Nanobody side chains against a Bacillus group-specific protein

The surface this nanobody covers on its target, a group-specific protein from Bacillus, consists of several strands and an adjoining loop. The strands present aromatic and aliphatic side chains alongside glutamates and a lysine, while the loop offers a leucine, an asparagine and two valines.

Target sequence: MFKKIGVITLLFFLLSTNAFANTNKQIEVFDCKKEMVVQKQSLDAAIQKEAVQYAESITGPFKNLNVVPKDGHMIKIPLSKPVPITNQWLHTTIDEVLILLPLNEKPYIMLYDDENNPHFYYVKGDPKILLKQMNVKL

Starting nanobody (VHH) sequence: EVQLVESGGGLVQPGRSLTLSCAASGFTLSNNNTGWYRQAPGKQRELVAAILGGSTDYADSVKGRFTISRDNAKNSIYLQMNSLRPEDTALYYCAALDFDPLRRYWGQGTQVTVSS

Co-folded model of the target and the binder:
């Protein structure tokens, strides 16, 4: 009389976000109040195109001295291809756009120049729409 | 491993001065947002001074009395605190924001006590 012993091996695939330090090709959403990244995703051509459009529509320098919002979000958007930006403030090639979305204040962006110096700018459009497009929990 | 280590706190009389130091390791301060925060008992942590590139910013309560500076060769920031008042009594933290990856780092803090 054979007793069937069924061993069910449960393989738990933990599909976690990439834990490697060299993940510059991920879009990251940072919650300024929580002071942590709350969402990561793979590069997205539509989001990259929108980020480039903001970087091409600079309206003026951001002149407030406290550049990191106390509340709101930041969205880091790496670019799969470098983009040249030339205007009266900036003449460089960018490979990422940081979108800064302070709560109840005007959005702005950060771009690095060729020497990795950060520069902050106001832009045309409504970058806050990215939070809806990416389904960021508010 | 990123570490921010504060030093220079202590007990001083009103009207005196202190210099706080923050040494960073595992993280380069020169192109990142760094600064000093403080937390008094029973209060929320507040920005005191920040430095990014060549620009500095100060809380209104310390403007004209405190000066932030950076020494890139030593990978350190400093807070010169002049004309200290009892209301400056707090635990002072060094903080940095790394933009890649996006992450905030905090030191352990150094106590400043201003009393007679």
């Amino acid at each position: 009389m054979f007793k069937k012993i069924g061993v069910i091996t449960l393989l738990f695939f933990l599909l976690s976000t990439n834990a490697f330090a060299n993940t510059n090709k991920q879009i990251e959403v940072f919650d300024c109040k929580k002071e942590m990244v709350v969402q990561k995703q793979s590069l997205d051509a539509a989001i990259q195109k929108e980020a480039v459009q903001y970087a091409e529509s600079i309206t003026g320098p951001f002149k407030n001295l406290n550049v990191v919002p106390k509340d709101g979000h930041m969205i880091k958007i790496p670019l799969s291809k470098p983009v040249p930006i030339t205007n009266q403030w900036l003449h460089t090639t960018i490979d990422e756009v940081l979108i800064l979305l302070p709560l109840n204040e005007k959005p702005y962006i950060m771009l690095y120049d060729d020497e990795n110096n950060p520069h902050f700018y106001y832009v045309k459009g409504d970058p806050k729409i990215l939070l809806k497009q990416m389904n960021v929990k508010l | 491993e990123v570490q921010l280590v504060e030093s220079g706190g202590g007990l001083v009389q009103p009207g005196r001065s202190l210099t706080l130091s923050c040494a960073a390791s595992g993280f380069t301060l020169s192109n990142n947002n760094t600064g000093w925060y403080r937390q008094a008992p029973g209060k929320q942590r507040e920005l005191v001074a920040a430095i990014l590139g060549g620009s500095t910013d100060y809380a209104d309560s310390v403007k004209g009395r405190f000066t932030i500076s950076r020494d890139n060769a030593k990978n350190s920031i400093y807070l010169q605190m002049n004309s200290l008042r009892p209301e400056d009594t707090a635990l002072y933290y060094c903080a940095a924001l790394d933009f890649d990856p996006l992450r905030r780092y905090w030191g352990q803090g150094t106590q400043v006590t201003v009393s007679s």

Residues are numbered sequentially along each chain, not by an antibody scheme. Every structure and every effect on binding described here is computed, not measured. Each design makes one swap in the running best, which at first is the starting nanobody.

1. Binder T56, in CDR2, only grazes L65 in the target's loop. What follows from T56S, which removes a methyl group and keeps the hydroxyl? Prediction: The design is level with the start by the score, and the swap is not kept. Serine brushes L65 just as lightly, so the methyl group seems to contribute little at this edge of the interface.

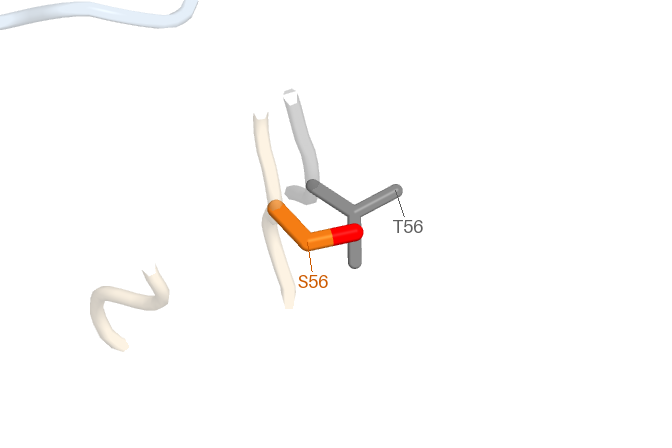
T56S, with no target residue near enough to draw; close-ups show the old side chain in gray, the new one in orange and any target residues in blue. In every panel, a dashed line is a polar contact in that particular model; the text goes by what most predictions agree on, which may be fewer bonds.

2. In CDR3, binder R104 lies against target E35. How does R104T, a change to a short, neutral side chain, fare? Prediction: It is a far poorer predicted binder than the start. The modelled complex is too uncertain to say what threonine touches. Arginine's reach and positive charge plausibly suit the acidic E35, and threonine has neither.

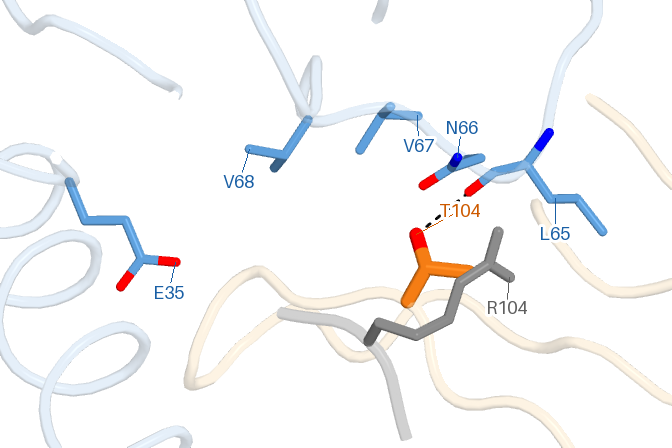
R104T, shown with target E35 and loop residues L65 to V68.

3. Binder L97, also in CDR3, rests on target F30 and V68, linking a strand to the loop. What does L97S do? Prediction: By the score, this design is far inferior to the start. No reliable placement emerges for it. A likely cost is that small, polar serine cannot cover two hydrophobic side chains as leucine does.

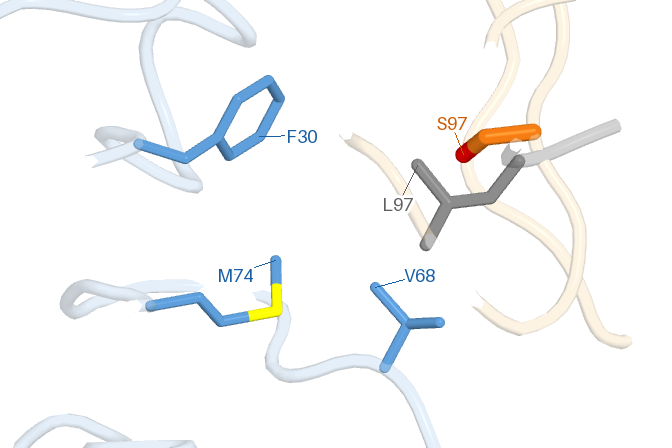
L97S, shown with target F30, V68 and M74.

4. Binder D57, in CDR2, touches target L65 and hydrogen bonds to the backbone of target N66. What is the effect of D57M, which trades the carboxylate for a flexible, nonpolar chain? Prediction: Computed binding is about unchanged, and the start remains the running best. Methionine keeps the L65 contact and gives up the hydrogen bond. Either that bond is worth little or nonpolar contact makes up for it.

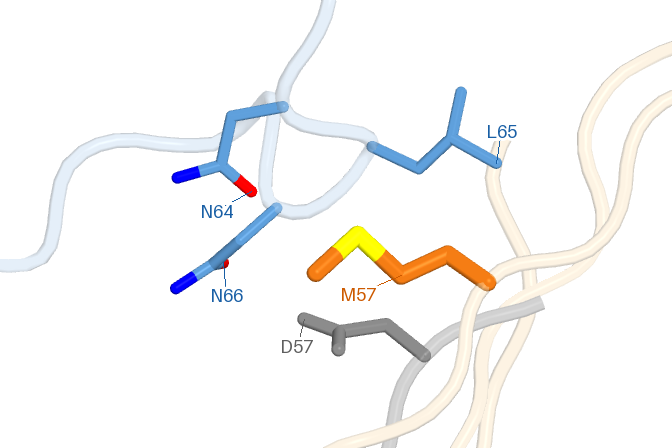
D57M beside target N64, L65 and N66.

5. Binder L52, in CDR2, sits against target V67 and F120. How does the more polar L52Q compare? Prediction: The two designs are about even by the score, so leucine stays. Glutamine contacts target P118 and F120 and hydrogen bonds to the P118 backbone. The nanobody also shifts: its N33 leaves target V68 for V67 and bonds to the backbone of L65, while its L47 meets target N66. The rearrangement appears to exchange one set of contacts for another of similar value.

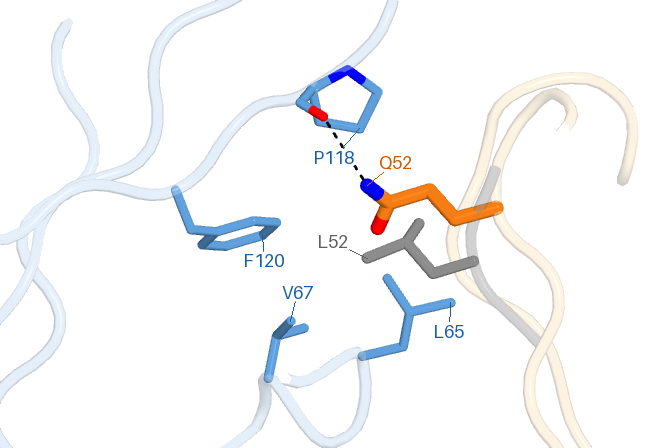
L52Q among target L65, V67, P118 and F120.

6. Binder L102, in CDR3, nestles against target F30, K76 and L98. What happens when L102D puts a negative charge near that lysine? Prediction: A far poorer predicted binder than the start results. Its position on the target is unresolved, so no new contacts can be assigned. Taking a carboxylate out of water beside F30 and L98 probably costs more than any attraction to K76 repays.

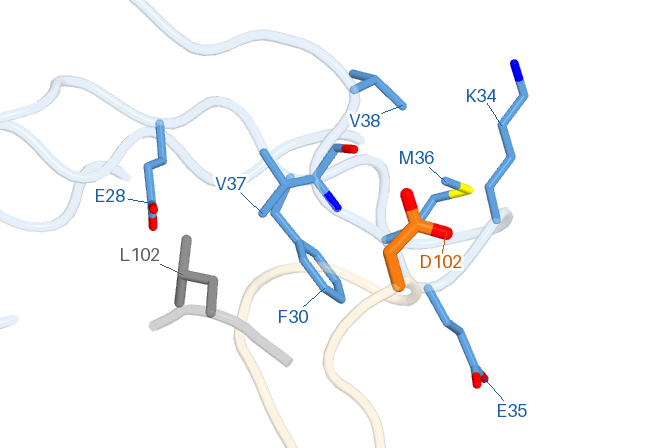
L102D, laid onto the running best's pose, with target E28, F30 and K34 to V38.

7. L102H replaces the same binder leucine, on target F30, K76 and L98, with a ring that is usually uncharged. How does it rank? Prediction: It is far inferior to the start by the score. The modelling gives no dependable arrangement of the two proteins. Histidine is flat and polar, which suggests that avoiding a negative charge is not enough here, and that leucine's shape or hydrophobicity matters.

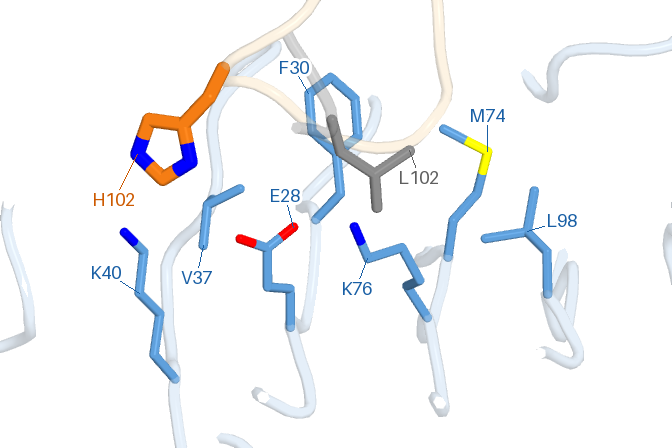
L102H, overlaid on the running best's pose, with target residues including F30, M74, K76 and L98.

8. Binder D100, in CDR3, forms a salt bridge with target K76. What comes of D100L, which is similarly branched but nonpolar? Prediction: This is a poorer predicted binder than the start. Where the leucine would sit is uncertain, but it cannot pair with lysine's charge, and the missing salt bridge is the simplest explanation.

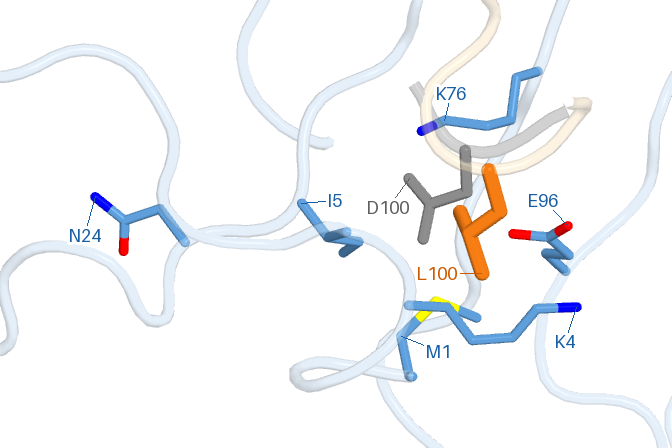
D100L, with target K76 and E96 among the residues drawn.

9. L102R exchanges the binder leucine that contacts target F30, K76 and L98 for a long, positively charged side chain. What is the result? Prediction: The score places it far below the start, which is still the running best. No trustworthy binding geometry is found. Arginine would bring charge to a largely hydrophobic spot, and a like charge near K76; either could account for the loss.

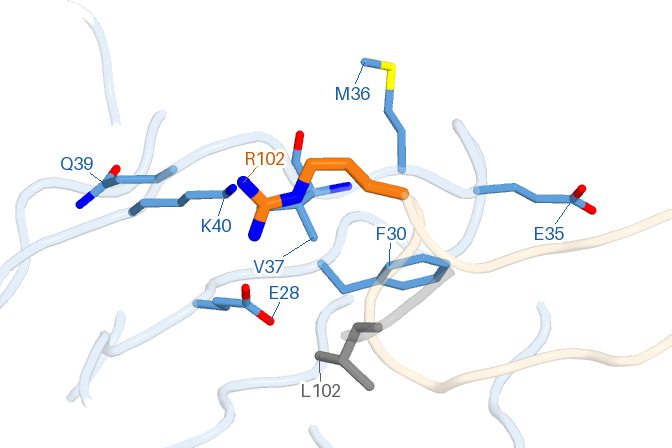
L102R, superposed on the running best's pose, with target residues including E28, F30, E35 and V37.

10. In CDR1, binder N33 contacts target V68. What does N33F, from a small amide to an aromatic ring, change? Prediction: The design is a better predicted binder than the start and becomes the running best. Phenylalanine lies across both V67 and V68 of the target. Valine side chains offer an amide no hydrogen bonds, so a broad nonpolar face is probably the closer match.

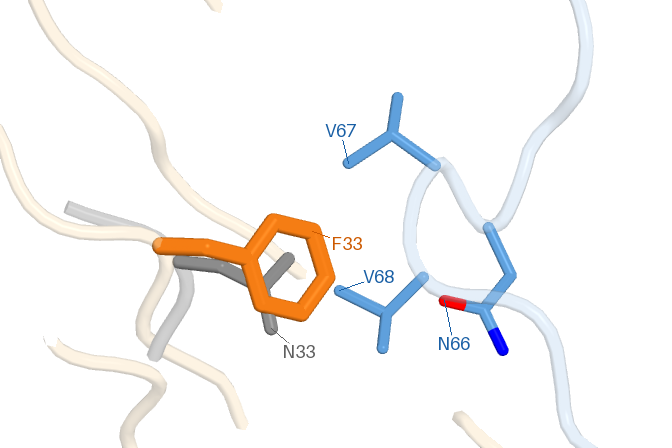
N33F next to target N66, V67 and V68.

11. With F33 in place, binder L102 touches target F30, M74, K76 and L98, and its backbone hydrogen bonds to target E28. How does L102F, larger but still hydrophobic, perform? Prediction: It is far inferior by the score to the running best. The ring touches the same four side chains and adds target V37, but the E28 bond is gone. Binder L97 also loses target M74, and binder W106 loses its hydrogen bond to target E35. The extra bulk seems to disturb its neighbours, implying that this site selects for shape as well as hydrophobicity.

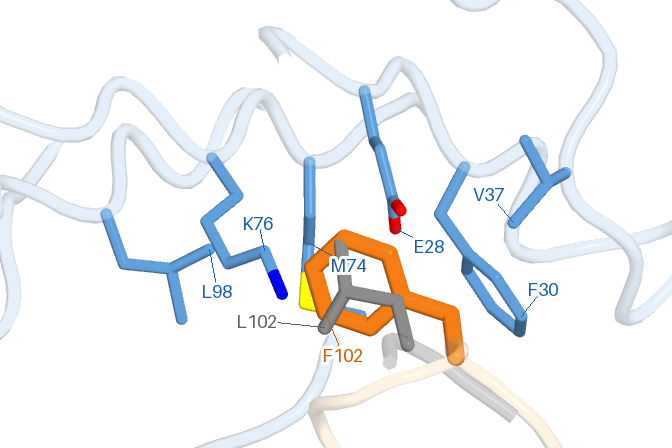
L102F amid target E28, F30, V37, M74, K76 and L98.

12. In the running best, binder D57 contacts only target L65. What does the smaller, neutral D57S bring? Prediction: Predicted binding is neither better nor poorer to any real degree, and D57 stays. Serine still touches L65, and binder D100 now lies against target K76. As with methionine, removing the charge at position 57 appears to matter little.

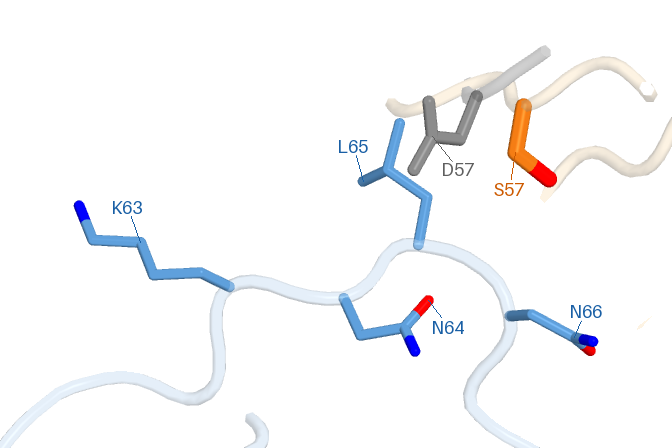
D57S alongside target K63, N64, L65 and N66.

13. Binder F33 covers target V67 and V68. What happens when F33Y adds a hydroxyl to its ring? Prediction: The design roughly ties with the running best by the score, so phenylalanine is retained. Tyrosine covers the same two valines, suggesting that the ring does the work and the hydroxyl is merely tolerated.

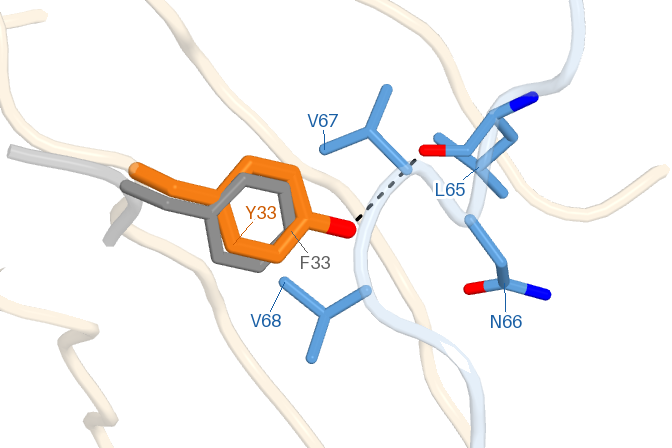
F33Y with target loop residues L65 to V68.

14. D57Y puts a large aromatic side chain where the binder's aspartate touches target L65. Where does this design stand? Prediction: It is superior by the score, and the running best now carries N33F/D57Y. Tyrosine lies against both L65 and N66 of the target. Elsewhere, binder F99 gains contact with target V68, and binder D100 settles against target K76. Since methionine and serine also remove the charge without benefit, the gain more likely comes from the ring's wider coverage of the loop.

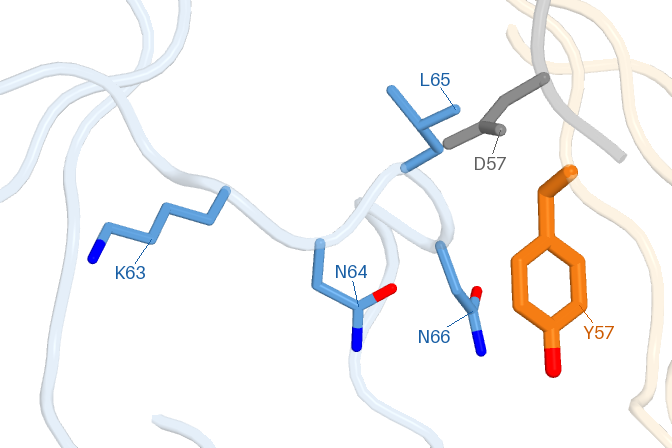
D57Y beside target residues K63 to N66.

15. Binder R104 still rests on target E35. What does R104T do now that N33F/D57Y is present? Prediction: It makes a far poorer predicted binder than the running best. Threonine only skims target F30 and E35. Binder R45 forms a salt bridge with E35, but F99 loses target V68 and D100 is less snug against target K76. Another arginine reaching E35 apparently cannot replace the one at position 104.

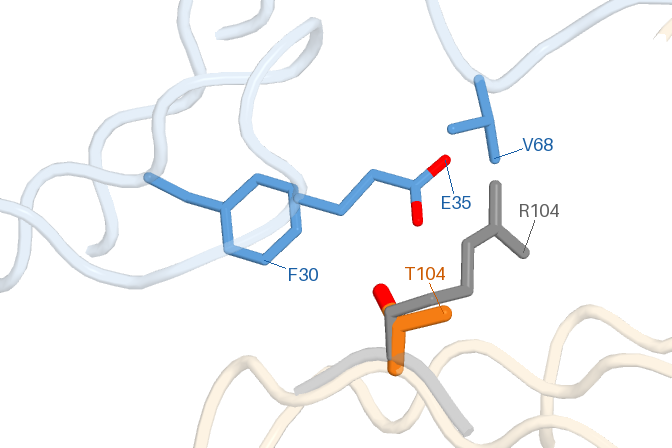
R104T with target F30, E35 and V68.

16. Binder D100 lies against target K76 and forms a salt bridge with it, yet is also near the like charge of target E96. How does the bulky, neutral D100W fare? Prediction: Against the running best, it is far inferior by the score. Tryptophan hydrogen bonds to target E28 and contacts E28, F30, M74, K76 and L98, and the nanobody shifts. Binder F99 picks up target V67 and P118, and binder L102 picks up V68, but F33 loses both target valines and Y57 loses target N66. The new contacts probably fail to repay the lost salt bridge and the displacement of those two rings.

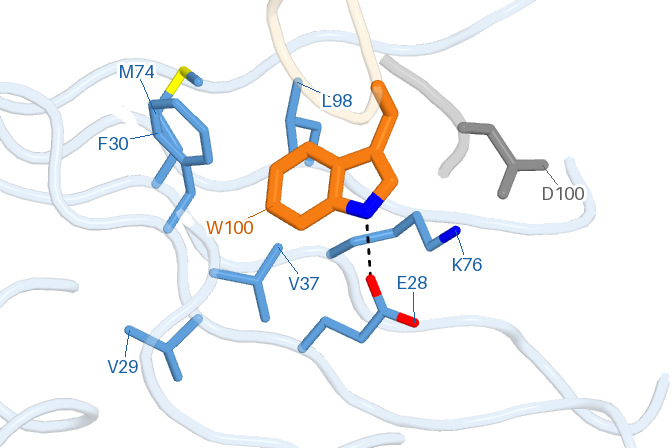
D100W with target residues including E28, F30, M74, K76 and L98.

17. Binder N32, in CDR1, has no consistent contact with the target. What is the effect of making it hydrophobic with N32L? Prediction: The design is a better predicted binder and takes over as the running best. Leucine makes no lasting target contact either, though binder F99 gains target M74 and binder D100 now touches target E96. Direct contacts do not explain the result; an influence on how the binder's loops sit is possible but unproven.

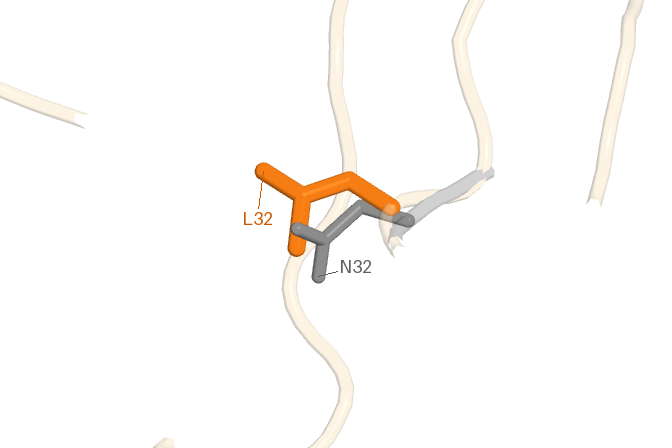
N32L, with no target residue close enough to be drawn.

The best design overall carries N32L/N33F/D57Y. It is a far better predicted binder than the start, and its interface is modelled with confidence.

Final sequence: EVQLVESGGGLVQPGRSLTLSCAASGFTLSNLFTGWYRQAPGKQRELVAAILGGSTYYADSVKGRFTISRDNAKNSIYLQMNSLRPEDTALYYCAALDFDPLRRYWGQGTQVTVSS

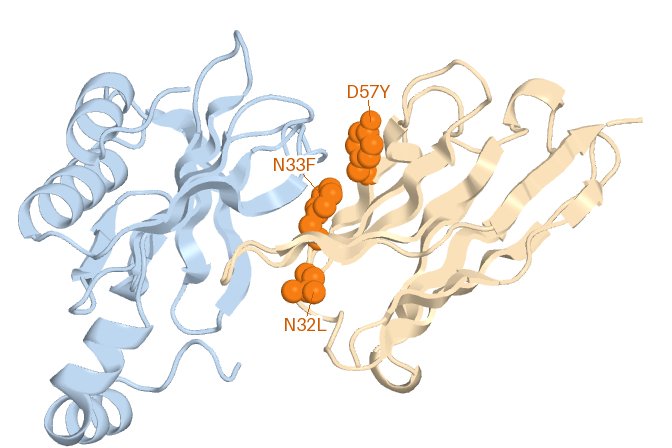
The whole final complex, with the target in pale blue, the binder in pale orange and the side chains of N32L/N33F/D57Y as orange spheres.

On the target's strands, the predictions favor a hydrophobic CDR3 core flanked by matched charges. Binder L97 covers target F30, V68 and M74, while binder F99, which is never varied, spans V68, M74, L98, M110 and F120. Binder L102 fits against target F30, M74, K76 and L98, where leucine is strongly preferred to every alternative tried. Around this core, binder D100 pairs with target K76 and binder R104 with target E35, which also takes a hydrogen bond from the binder's framework W106.

On the target's loop, the predictions favor aromatic rings: phenylalanine or tyrosine at binder position 33 over V67 and V68, and tyrosine at 57 over L65 and N66. They also prefer leucine to asparagine at 32, apparently for an indirect reason. Binder position 52 accepts leucine or glutamine beside target F120, and 56 accepts threonine or serine.

The swaps to avoid, by these predictions, are a small polar residue at 97, a charged or aromatic one at 102, a hydrophobic replacement for the aspartate at 100, and a short, neutral replacement for the arginine at 104. A larger side chain that touches more of the target can still be a poorer choice when it costs its neighbours their contacts.